# Fitting a helical minibinder to UreF

A protein surface that mixes oily and polar groups poses a chemical problem: a binder has to cover the hydrophobic side chains while leaving hydroxyls, charges and exposed backbone with either a partner or access to water. This site on urease accessory protein UreF, from Ruegeria pomeroyi, was such a surface, and the binder facing it was an 87-residue protein with three helices.

Target sequence: MATPTEKQILTLAQWFSPAYPVGAFAYSHGLEWSVEAGDVVDARTAQAWITDVLQHGAGWNDCLFIGSAYRAASLQELKNINDTALAFSASSERMMETRLQGEAFCGITASVWPVDLAGLCYPVAVGRAANLVGLPLTLSGQFYLHAFMANLVTAATRLVPLGQTEGQQIIRDLTPLCQAIADTALCANLSHLTSTAFLGDIAAMKHETQYSRMFRT

Starting binder: MSKKEQIDQILDEFFGKARDLFRKFGVEVSDSDSDEVVLRKMDELIEAGVEKASGNEEEHSKLIEIAMTLQGLIRELRNKVEAVRRQ

Modelled complex:
């Protein structure tokens, strides 16, 4: 298998740099709800929560969509993948975010590279673009998932008492997990999609009310 | 009614609508099933749909319908809970 070239690595560094104008909401995936319910209160619980999102939630599912979009053999297959990605968004807020991120990514990337890229949500757009530009799938997914994880850590620093040093420790500690998840999920087909991304908020809401009922009965 | 009691009522409505979704797609569900069992059945419904959708356009369309319906129910649930929290 070919080793990534320096040009390919630097292209991905450009796509996932803070300067790349893809826009993002600061939080997602039920983090605010989990903080309010008392499930995420410090660095340790934040890391555990982010780990779950990566392994069993949107991190895993996004990598499936990246891999599937990279391999898509027709525009109809790509459309079906995109429809599935939007439908499997954890919430309508995440669906709007991934649509807007994807629109921004498609717009800027098609302006800079000579590729036909439009109308795809973010993970699907990244997977398709990586194929059209000739970037390695594995490295592309690792960059995506690392950025995904780092954004969640940043959101956590705003919501719970952890500092920037703790945030960087979490990022360092979760980097090998991001690599392992991407290496597995990018090669898997969509039969491996999980529903956990839908259900996390519901479970957190139920846990909050169940705790309160215990004290009142 | 306390905020927590209002949220419980909203969750009960959500699980009622989830049961209607199951019945529409032929998943057996009892009124006595716990909320945890209902959540497990949601997971099973999605997993079955994903498995059937590969290479089958009709089953893919059903999966999209299930996922979009559930996403809409979750949006409604969140909006109602947020409205209670702002009181």
């Amino acid at each position: 298998m070919a080793t990534p070239t320096e040009k390919q690595i630097l292209t991905l560094a450009q796509w996932f740099s803070p300067a790349y104008p893809v826009g993002a909401f600061a939080y997602s995936h039920g983090l605010e709800w989990s903080v309010e319910a008392g499930d995420v209160v410090d660095a340790r619980t934040a890391q555990a929560w982010i780990t779950d999102v990566l392994q069993h939630g949107a991190g895993w599912n996004d990598c499936l969509f990246i891999g599937s979009a990279y391999r898509a053999a027709s525009l109809q297959e790509l459309k079906n993948i995109n429809d599935t990605a939007l439908a499997f968004s954890a919430s309508s807020e995440r669906m709007m975010e991934t649509r807007l991120q994807g629109e921004a990514f498609c717009g800027i990337t098609a302006s800079v590279w000579p590729v036909d890229l439009a109308g795809l949500c973010y993970p699907v757009a990244v997977g398709r673009a990586a194929n059209l530009v000739g970037l390695p799938l594995t490295l592309s997914g690792q960059f995506y998932l690392h950025a995904f994880m780092a954004n969640l850590v940043t959101a956590a620093t705003r919501l719970v008492p952890l500092g920037q040093t703790e945030g960087q420790q979490i990022i360092r500690d979760l980097t090998p997990l991001c690599q392992a998840i991407a290496d597995t999920a990018l090669c898997a087909n969509l039969s491996h999609l999980t529903s956990t991304a839908f259900l996390g908020d519901i479970a957190a809401m139920k846990h909050e009310t169940q705790y309160s009922r215990m004290f009142r009965t | 009614m306390s905020k927590k009691e209002q949220i419980d009522q909203i969750l009960d409505e959500f699980f009622g609508k989830a049961r209607d979704l199951f019945r529409k797609f032929g998943v057996e569900v009892s009124d006595s099933d716990s909320d945890e069992v209902v959540l497990r059945k949601m997971d099973e419904l999605i997993e079955a749909g994903v498995e059937k959708a590969s290479g089958n356009e009709e089953e893919h369309s059903k999966l999209i319908e299930i996922a979009m319906t559930l996403q809409g129910l979750i949006r409604e649930l969140r909006n109602k809970v947020e409205a209670v929290r702002r009181q």

In each round, a script made one or more substitutions in the best binder so far, called the template, and the variant was compared with it. All structures and effects on binding came from computer models, and none was measured.

## The central contacts and their borders

Round 1 combined F15W and H60Y. The binder's Phe15 had rested against target Lys206, while its His60 had touched target Asn80 and hydrogen-bonded to Thr84. Predicted affinity was essentially unchanged, and the template stayed. Trp15 met target Tyr211 instead, and Tyr60 kept the Asn80 contact without the hydrogen bond, so gains and losses may have cancelled.

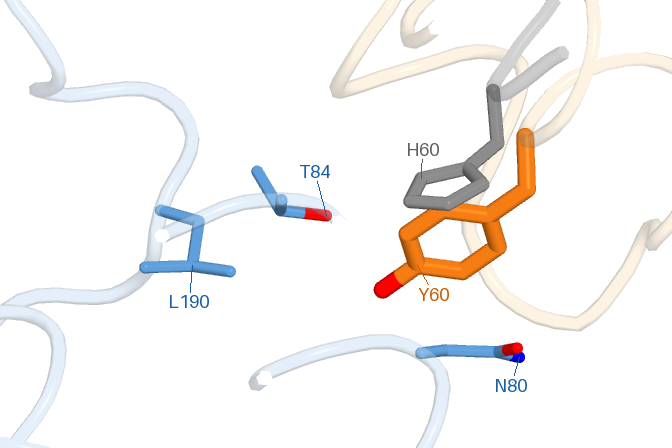
H60Y beside target Asn80, Thr84 and Leu190, with the old side chain gray, the new one orange and target residues blue. Throughout, dashed lines are the polar contacts of just the one model drawn; the text follows the consensus of the predictions, so the two can differ.

Round 2 tried I46T and Q71H. Binder Ile46 had lain against target Phe88, Ser195 and Phe198, and binder Gln71 had hydrogen-bonded to the target backbone at Leu86 and Ala87. The modelled interaction was about as strong as before. In a shifted pose, Thr46 still reached both phenylalanines and His71 bonded to the backbone of target Ala87 and Ser89, apparently doing much the same jobs.

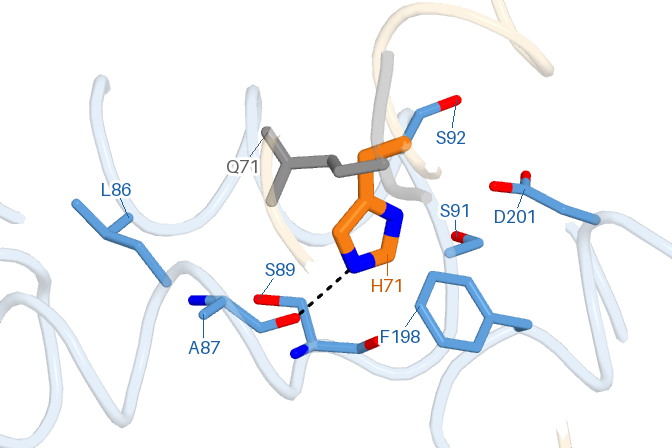
Q71H among target residues including Leu86, Ala87, Ser89 and Phe198.

Round 3 made one substitution, R75D, in the third helix, where the arginine had leaned on target Ser92. Predicted affinity increased greatly, and this variant became the template. Asp75 sat against target Ser91 and Ser92, hydrogen-bonding to both the backbone and side chain of Ser92. That serine lay where a loop entered a helix, a setting in which backbone NH groups often welcome a short carboxylate. This fit probably outweighed the loss of a salt bridge between binder Arg78 and target Glu93.

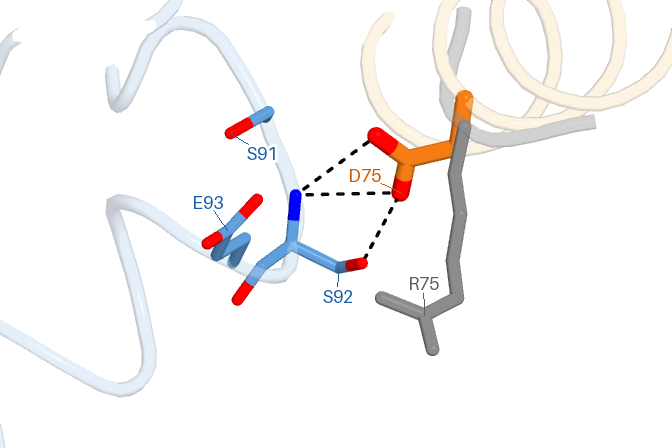
R75D beside target Ser91, Ser92 and Glu93.

## Around the target's Ile202 and Trp33

Round 4 brought L39M, I74T and R85K. Binder Leu39 had touched target Ile202, Met214 and Phe215; Ile74 had covered target Phe198 and Ile202; and Arg85 had lain on target Trp33, pairing with Glu36 and Glu208. The set was predicted to destabilize the complex and was dropped. Met39 reached target Leu199, Thr74 lost Ile202, and Lys85 left Trp33, pairing with target Asp39 and Glu208. A small polar threonine on a hydrophobic patch was a plausible cause, though it was not tested alone.

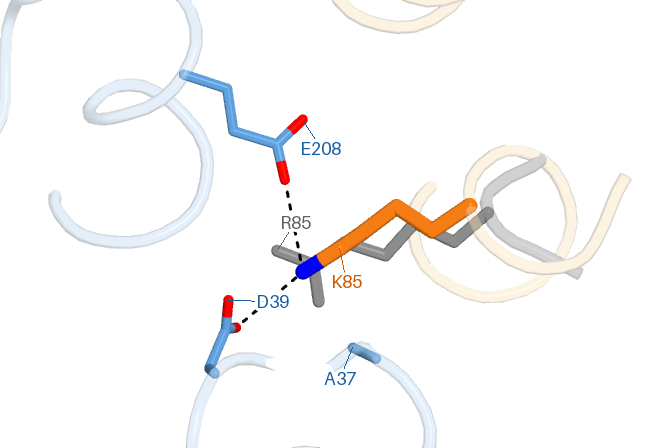
R85K near target Ala37, Asp39 and Glu208, with the old binder laid onto the new pose.

Round 5 placed S54Q in a binder loop, where the serine had no lasting contact with the target. Predicted affinity held level. Gln54 reached target Ser191, but this peripheral touch seemed to add little.

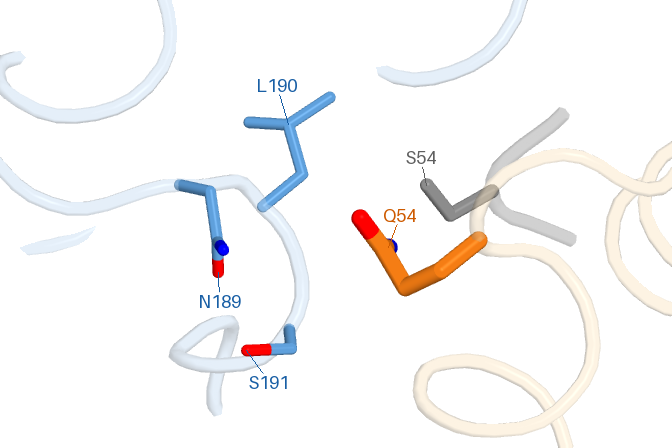
S54Q near target Asn189, Leu190 and Ser191.

Round 6 paired N79E, at a position with no regular partner, with R85K, replacing the arginine that met target Trp33, Glu36 and Glu208. The modelled interaction became neither stronger nor weaker. Glu79 remained unengaged, and Lys85 lost Trp33 but kept both salt bridges, suggesting that either positive side chain could serve there.

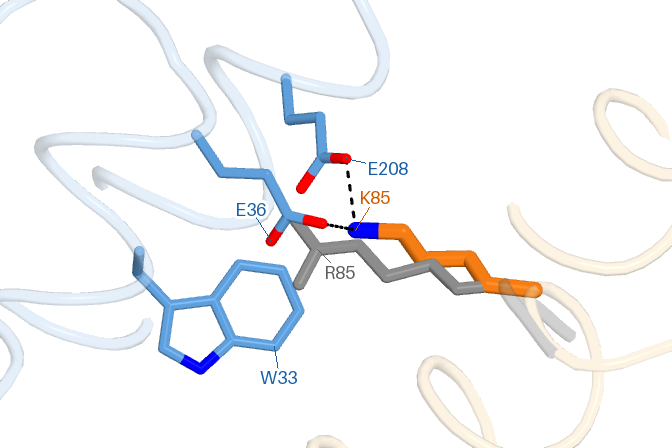
R85K with target Trp33, Glu36 and Glu208.

Round 7 joined L39M to V81L. Binder Leu39 had contacted target Ile202, Met214 and Phe215, while Val81 had touched only target Trp33. The pair was predicted to stabilize the complex, and both entered the template. Met39 lay on target Leu199 and Ile202, and the longer Leu81 spanned target Trp33, Met205 and Thr209. Fuller hydrophobic coverage was the likely reason, although the credit could not be divided. With L39M and R85K now each tolerated in other company, I74T looked more suspect in round 4.

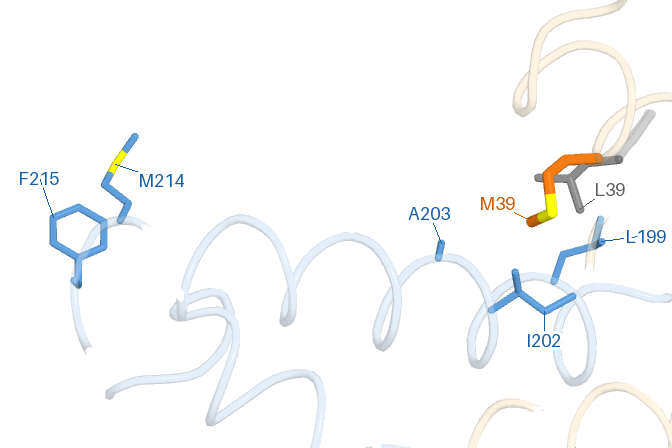
L39M among target Leu199, Ile202, Ala203, Met214 and Phe215.

## The edges near the target's Thr209 and Asn80

Round 8 tested I7A and E57Q. Ile7, in the binder's first helix, had rested on target Thr209, and Glu57 had lacked a steady partner. There was no appreciable change in predicted affinity, so neither was kept. Ala7 touched target Thr209 and Phe215, the backbones of binder Lys4 and target Phe215 hydrogen-bonded, and Gln57 bonded to target Asn80. The contacts did not explain why these additions brought no benefit.

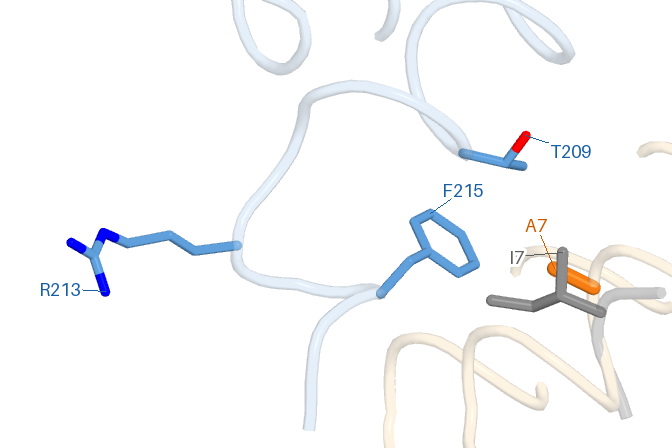
I7A beside target Thr209, Arg213 and Phe215.

Round 9 applied E57Q alone to that unpartnered glutamate. The complex was predicted to be about as stable as before. Gln57 again bonded to target Asn80, and, as in round 8, binder His60 lost its bond to target Thr84. One polar contact may simply have replaced another.

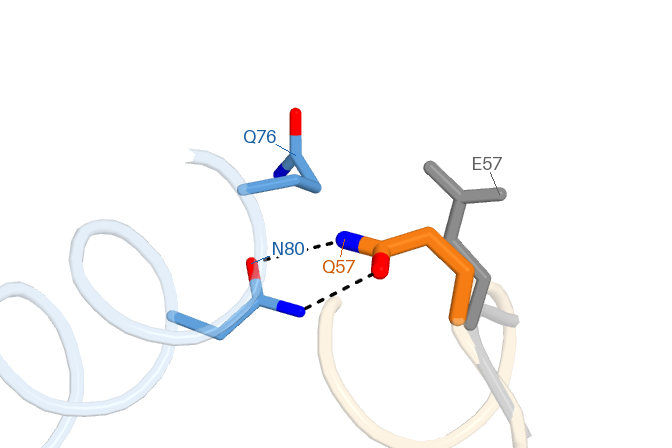
E57Q near target Gln76 and Asn80.

Round 10 introduced K4Y, I7W and H60N. In the template, Lys4 had no persistent contact, Ile7 met target Thr209, and His60 hydrogen-bonded to target Thr84 and the backbone of Asn80. Predicted affinity decreased sharply. The binder could not be placed reliably, leaving no new contacts to interpret. Crowding by two large rings on the first helix was one possible cause, and losing the histidine was another.

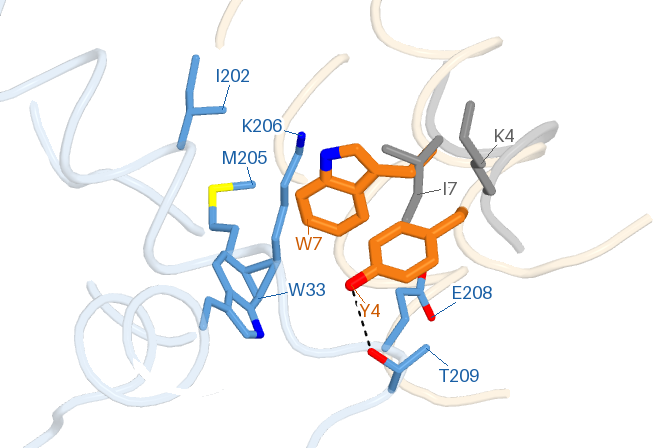
I7W and K4Y with target residues including Trp33, Lys206 and Thr209, with the old binder laid onto the new pose.

## The target's Phe88 and the serine loop

Round 11 combined V50W, D75A and R85S. Binder Val50 had sat against target Phe88, Ser191 and Leu193, Asp75 had bonded to target Ser92, and Arg85 had only grazed target Trp33, Glu36 and Glu208 in this template. The modelled interaction got much weaker. Trp50 spread onto target Thr84 and Leu190, Ser85 met target Met214 and Phe215, and Ala75 scarcely reached Ser92. Given round 3, losing the aspartate's hydrogen bonds probably mattered, though the other substitutions may have contributed.

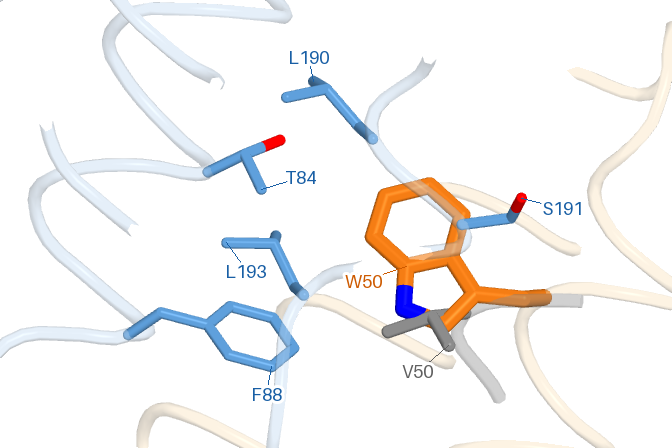
V50W among target Thr84, Phe88, Leu190, Ser191 and Leu193.

Round 12 changed successive turns of the third helix with M68I, Q71Y and D75N. Met68 had touched target Ala87 and Met95, Gln71 had bonded to the target backbone at Leu86, Ala87 and Ser89, and Asp75 had held target Ser92. Together they were predicted to destabilize the complex severely, and no trustworthy binding arrangement emerged. A bulky tyrosine and the removal of the aspartate's charge could each have disrupted the hydrogen bonding along this loop.

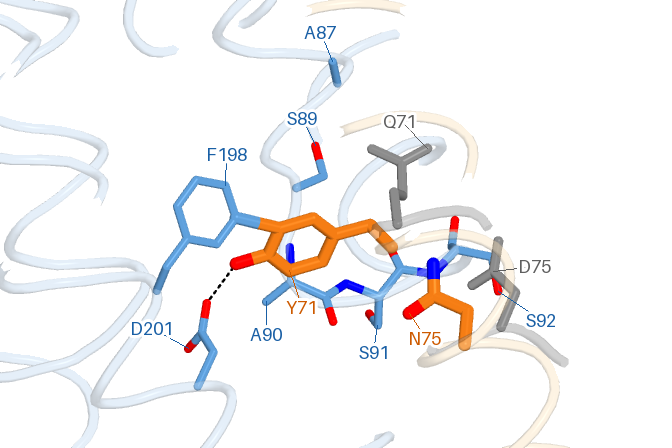
Q71Y and D75N with target residues including Ala87, Ser89, Ser91 and Ser92.

## Along the target helix bearing Leu199 and Met205

Round 13 made D43T in the second helix, where the aspartate had hydrogen-bonded to target Ser195 and touched Leu199. Predicted affinity stayed about where it was. Thr43 merely brushed those residues, which suggested that this hydrogen bond was dispensable.

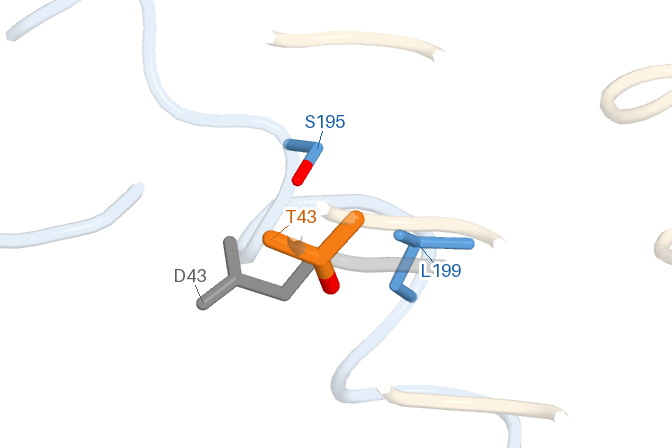
D43T beside target Ser195 and Leu199.

Round 14 tried F22L and M42L. Binder Phe22 had made no regular target contact, whereas Met42 had lain across target Leu199 and Ile202. The modelled interaction kept its strength. Leu22 also found no partner, and Leu42 only skimmed Leu199. Neighbouring binder side chains may have covered the patch well enough.

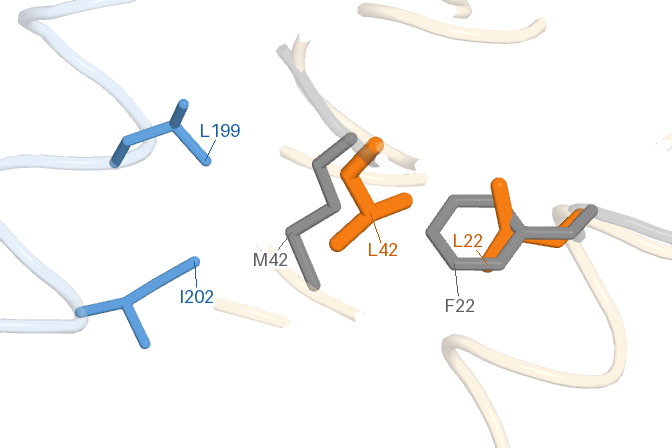
M42L and F22L, shown with target Leu199 and Ile202.

Round 15 grouped M68L, I74H and R78F. Binder Met68 had contacted target Ala87 and Met95, Ile74 had covered target Phe198 and Ile202, and Arg78 had formed a salt bridge with target Asp201 while resting on Met205. The net effect on predicted affinity was negligible. Leu68 kept only Ala87; His74 retained Ile202 and bonded to the backbone of target Ala90; Phe78 lay against target His29, Trp33 and Met205. New aromatic packing may have offset the missing salt bridge.

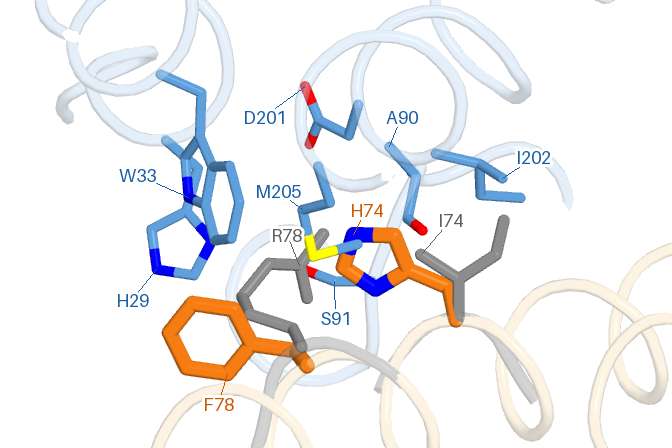
I74H and R78F among target residues including His29, Trp33, Ala90 and Met205.

Round 16 coupled M42F with R78I, replacing the methionine on target Leu199 and Ile202 and the arginine on target Asp201 and Met205. Predicted affinity decreased. Phe42 met target Ser195 and Phe198 instead, binder Met39 lost target Ile202, and Ile78 kept only Met205. Unlike phenylalanine, isoleucine gave up the salt bridge without gaining aromatic neighbours, which might explain the difference, as might the altered packing of the second helix.

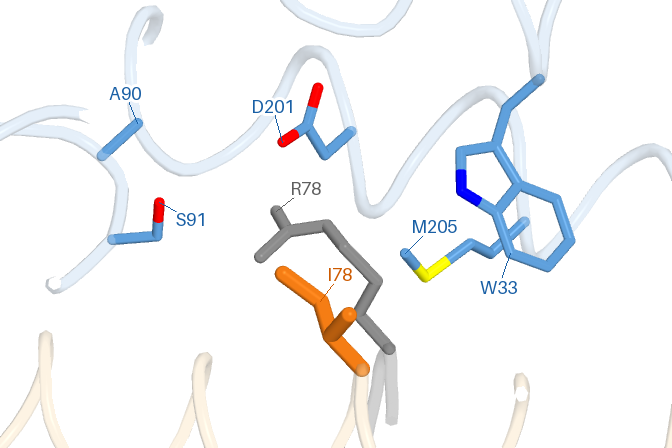
R78I near target Trp33, Ala90, Ser91, Asp201 and Met205.

## The target's tail and the flanks of the site

Round 17, still built on the template from round 7, introduced I7V, M68K and N79E. Binder Ile7 had touched target Thr209, Met68 had met target Ala87 and Met95, and Asn79 had no steady partner. The predicted stability of the complex was little changed. Val7 added target Phe215, Lys68 kept Ala87 alone, and Glu79 stayed free. As in round 15, contact with Met95 appeared expendable.

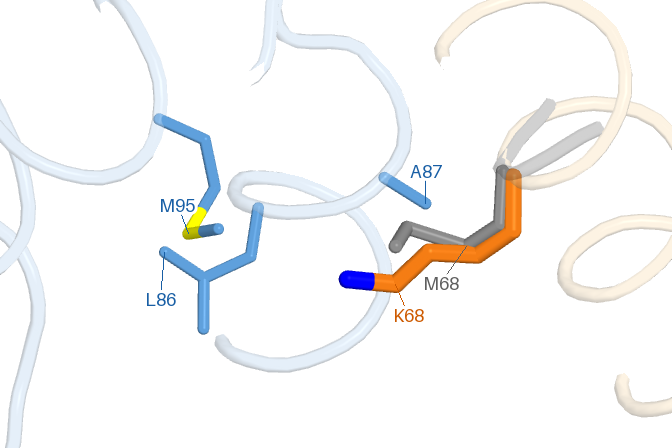
M68K beside target Leu86, Ala87 and Met95.

Round 18 combined I7A, E47Q and R86N. Binder Ile7 had rested on target Thr209, while neither Glu47 nor Arg86 had consistently reached the target. The modelled interaction got stronger, and all three were kept. Ala7 touched target Thr209 and Phe215, the backbone of binder Lys4 bonded to that of Phe215, and Gln47 hydrogen-bonded to the backbone of target Leu193. Asn86 found no partner. Glutamine can donate a hydrogen bond to a carbonyl, which glutamate cannot, and I7A had brought no gain in round 8's pairing. E47Q was therefore a plausible contributor, but no variant isolated it.

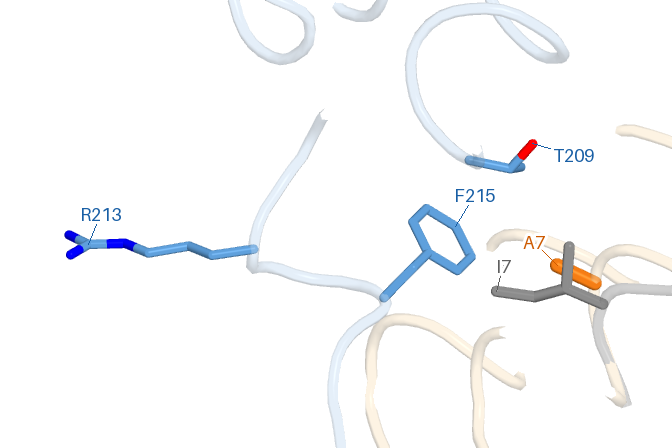
I7A with target Thr209, Arg213 and Phe215.

## The interface as a whole

The best design came from round 18 and carried I7A, L39M, E47Q, R75D, V81L and R86N. Its interface was modelled with confidence, and its predicted affinity was far higher than that of the starting binder.

Final binder: MSKKEQADQILDEFFGKARDLFRKFGVEVSDSDSDEVVMRKMDELIQAGVEKASGNEEEHSKLIEIAMTLQGLIDELRNKLEAVRNQ

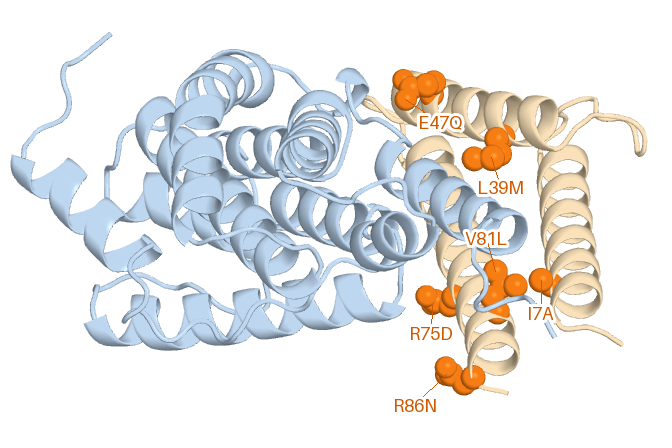
The whole final complex, with the target pale blue, the binder pale orange and side chains that differ from the start as orange spheres.

The predictions most clearly favored aspartate at binder position 75, hydrogen-bonded to target Ser92, alongside a residue at 71 able to bond to the neighbouring target backbone, such as glutamine. Around this polar centre they favored hydrophobic coverage. Binder Ile46, Val50, Leu63 and Ala67 surrounded target Phe88; binder Met39, Met42 and Ile74 covered target Ile202; and binder Leu81 reached target Trp33 and Met205. At the edges, the best design used a small alanine at 7, a hydrogen-bond donor at 47, and arginines at 78 and 85 opposite the target's acidic residues.

The warnings were less certain, since each came from combined substitutions. The predictions disfavored variants that replaced binder Asp75, put large aromatics at 4 and 7, shrank 74 to threonine, or paired phenylalanine at 42 with isoleucine at 78. An extra contact at the rim often made no difference, so the priorities they suggested were to satisfy the target's serine loop and keep the adjacent hydrophobic surface covered.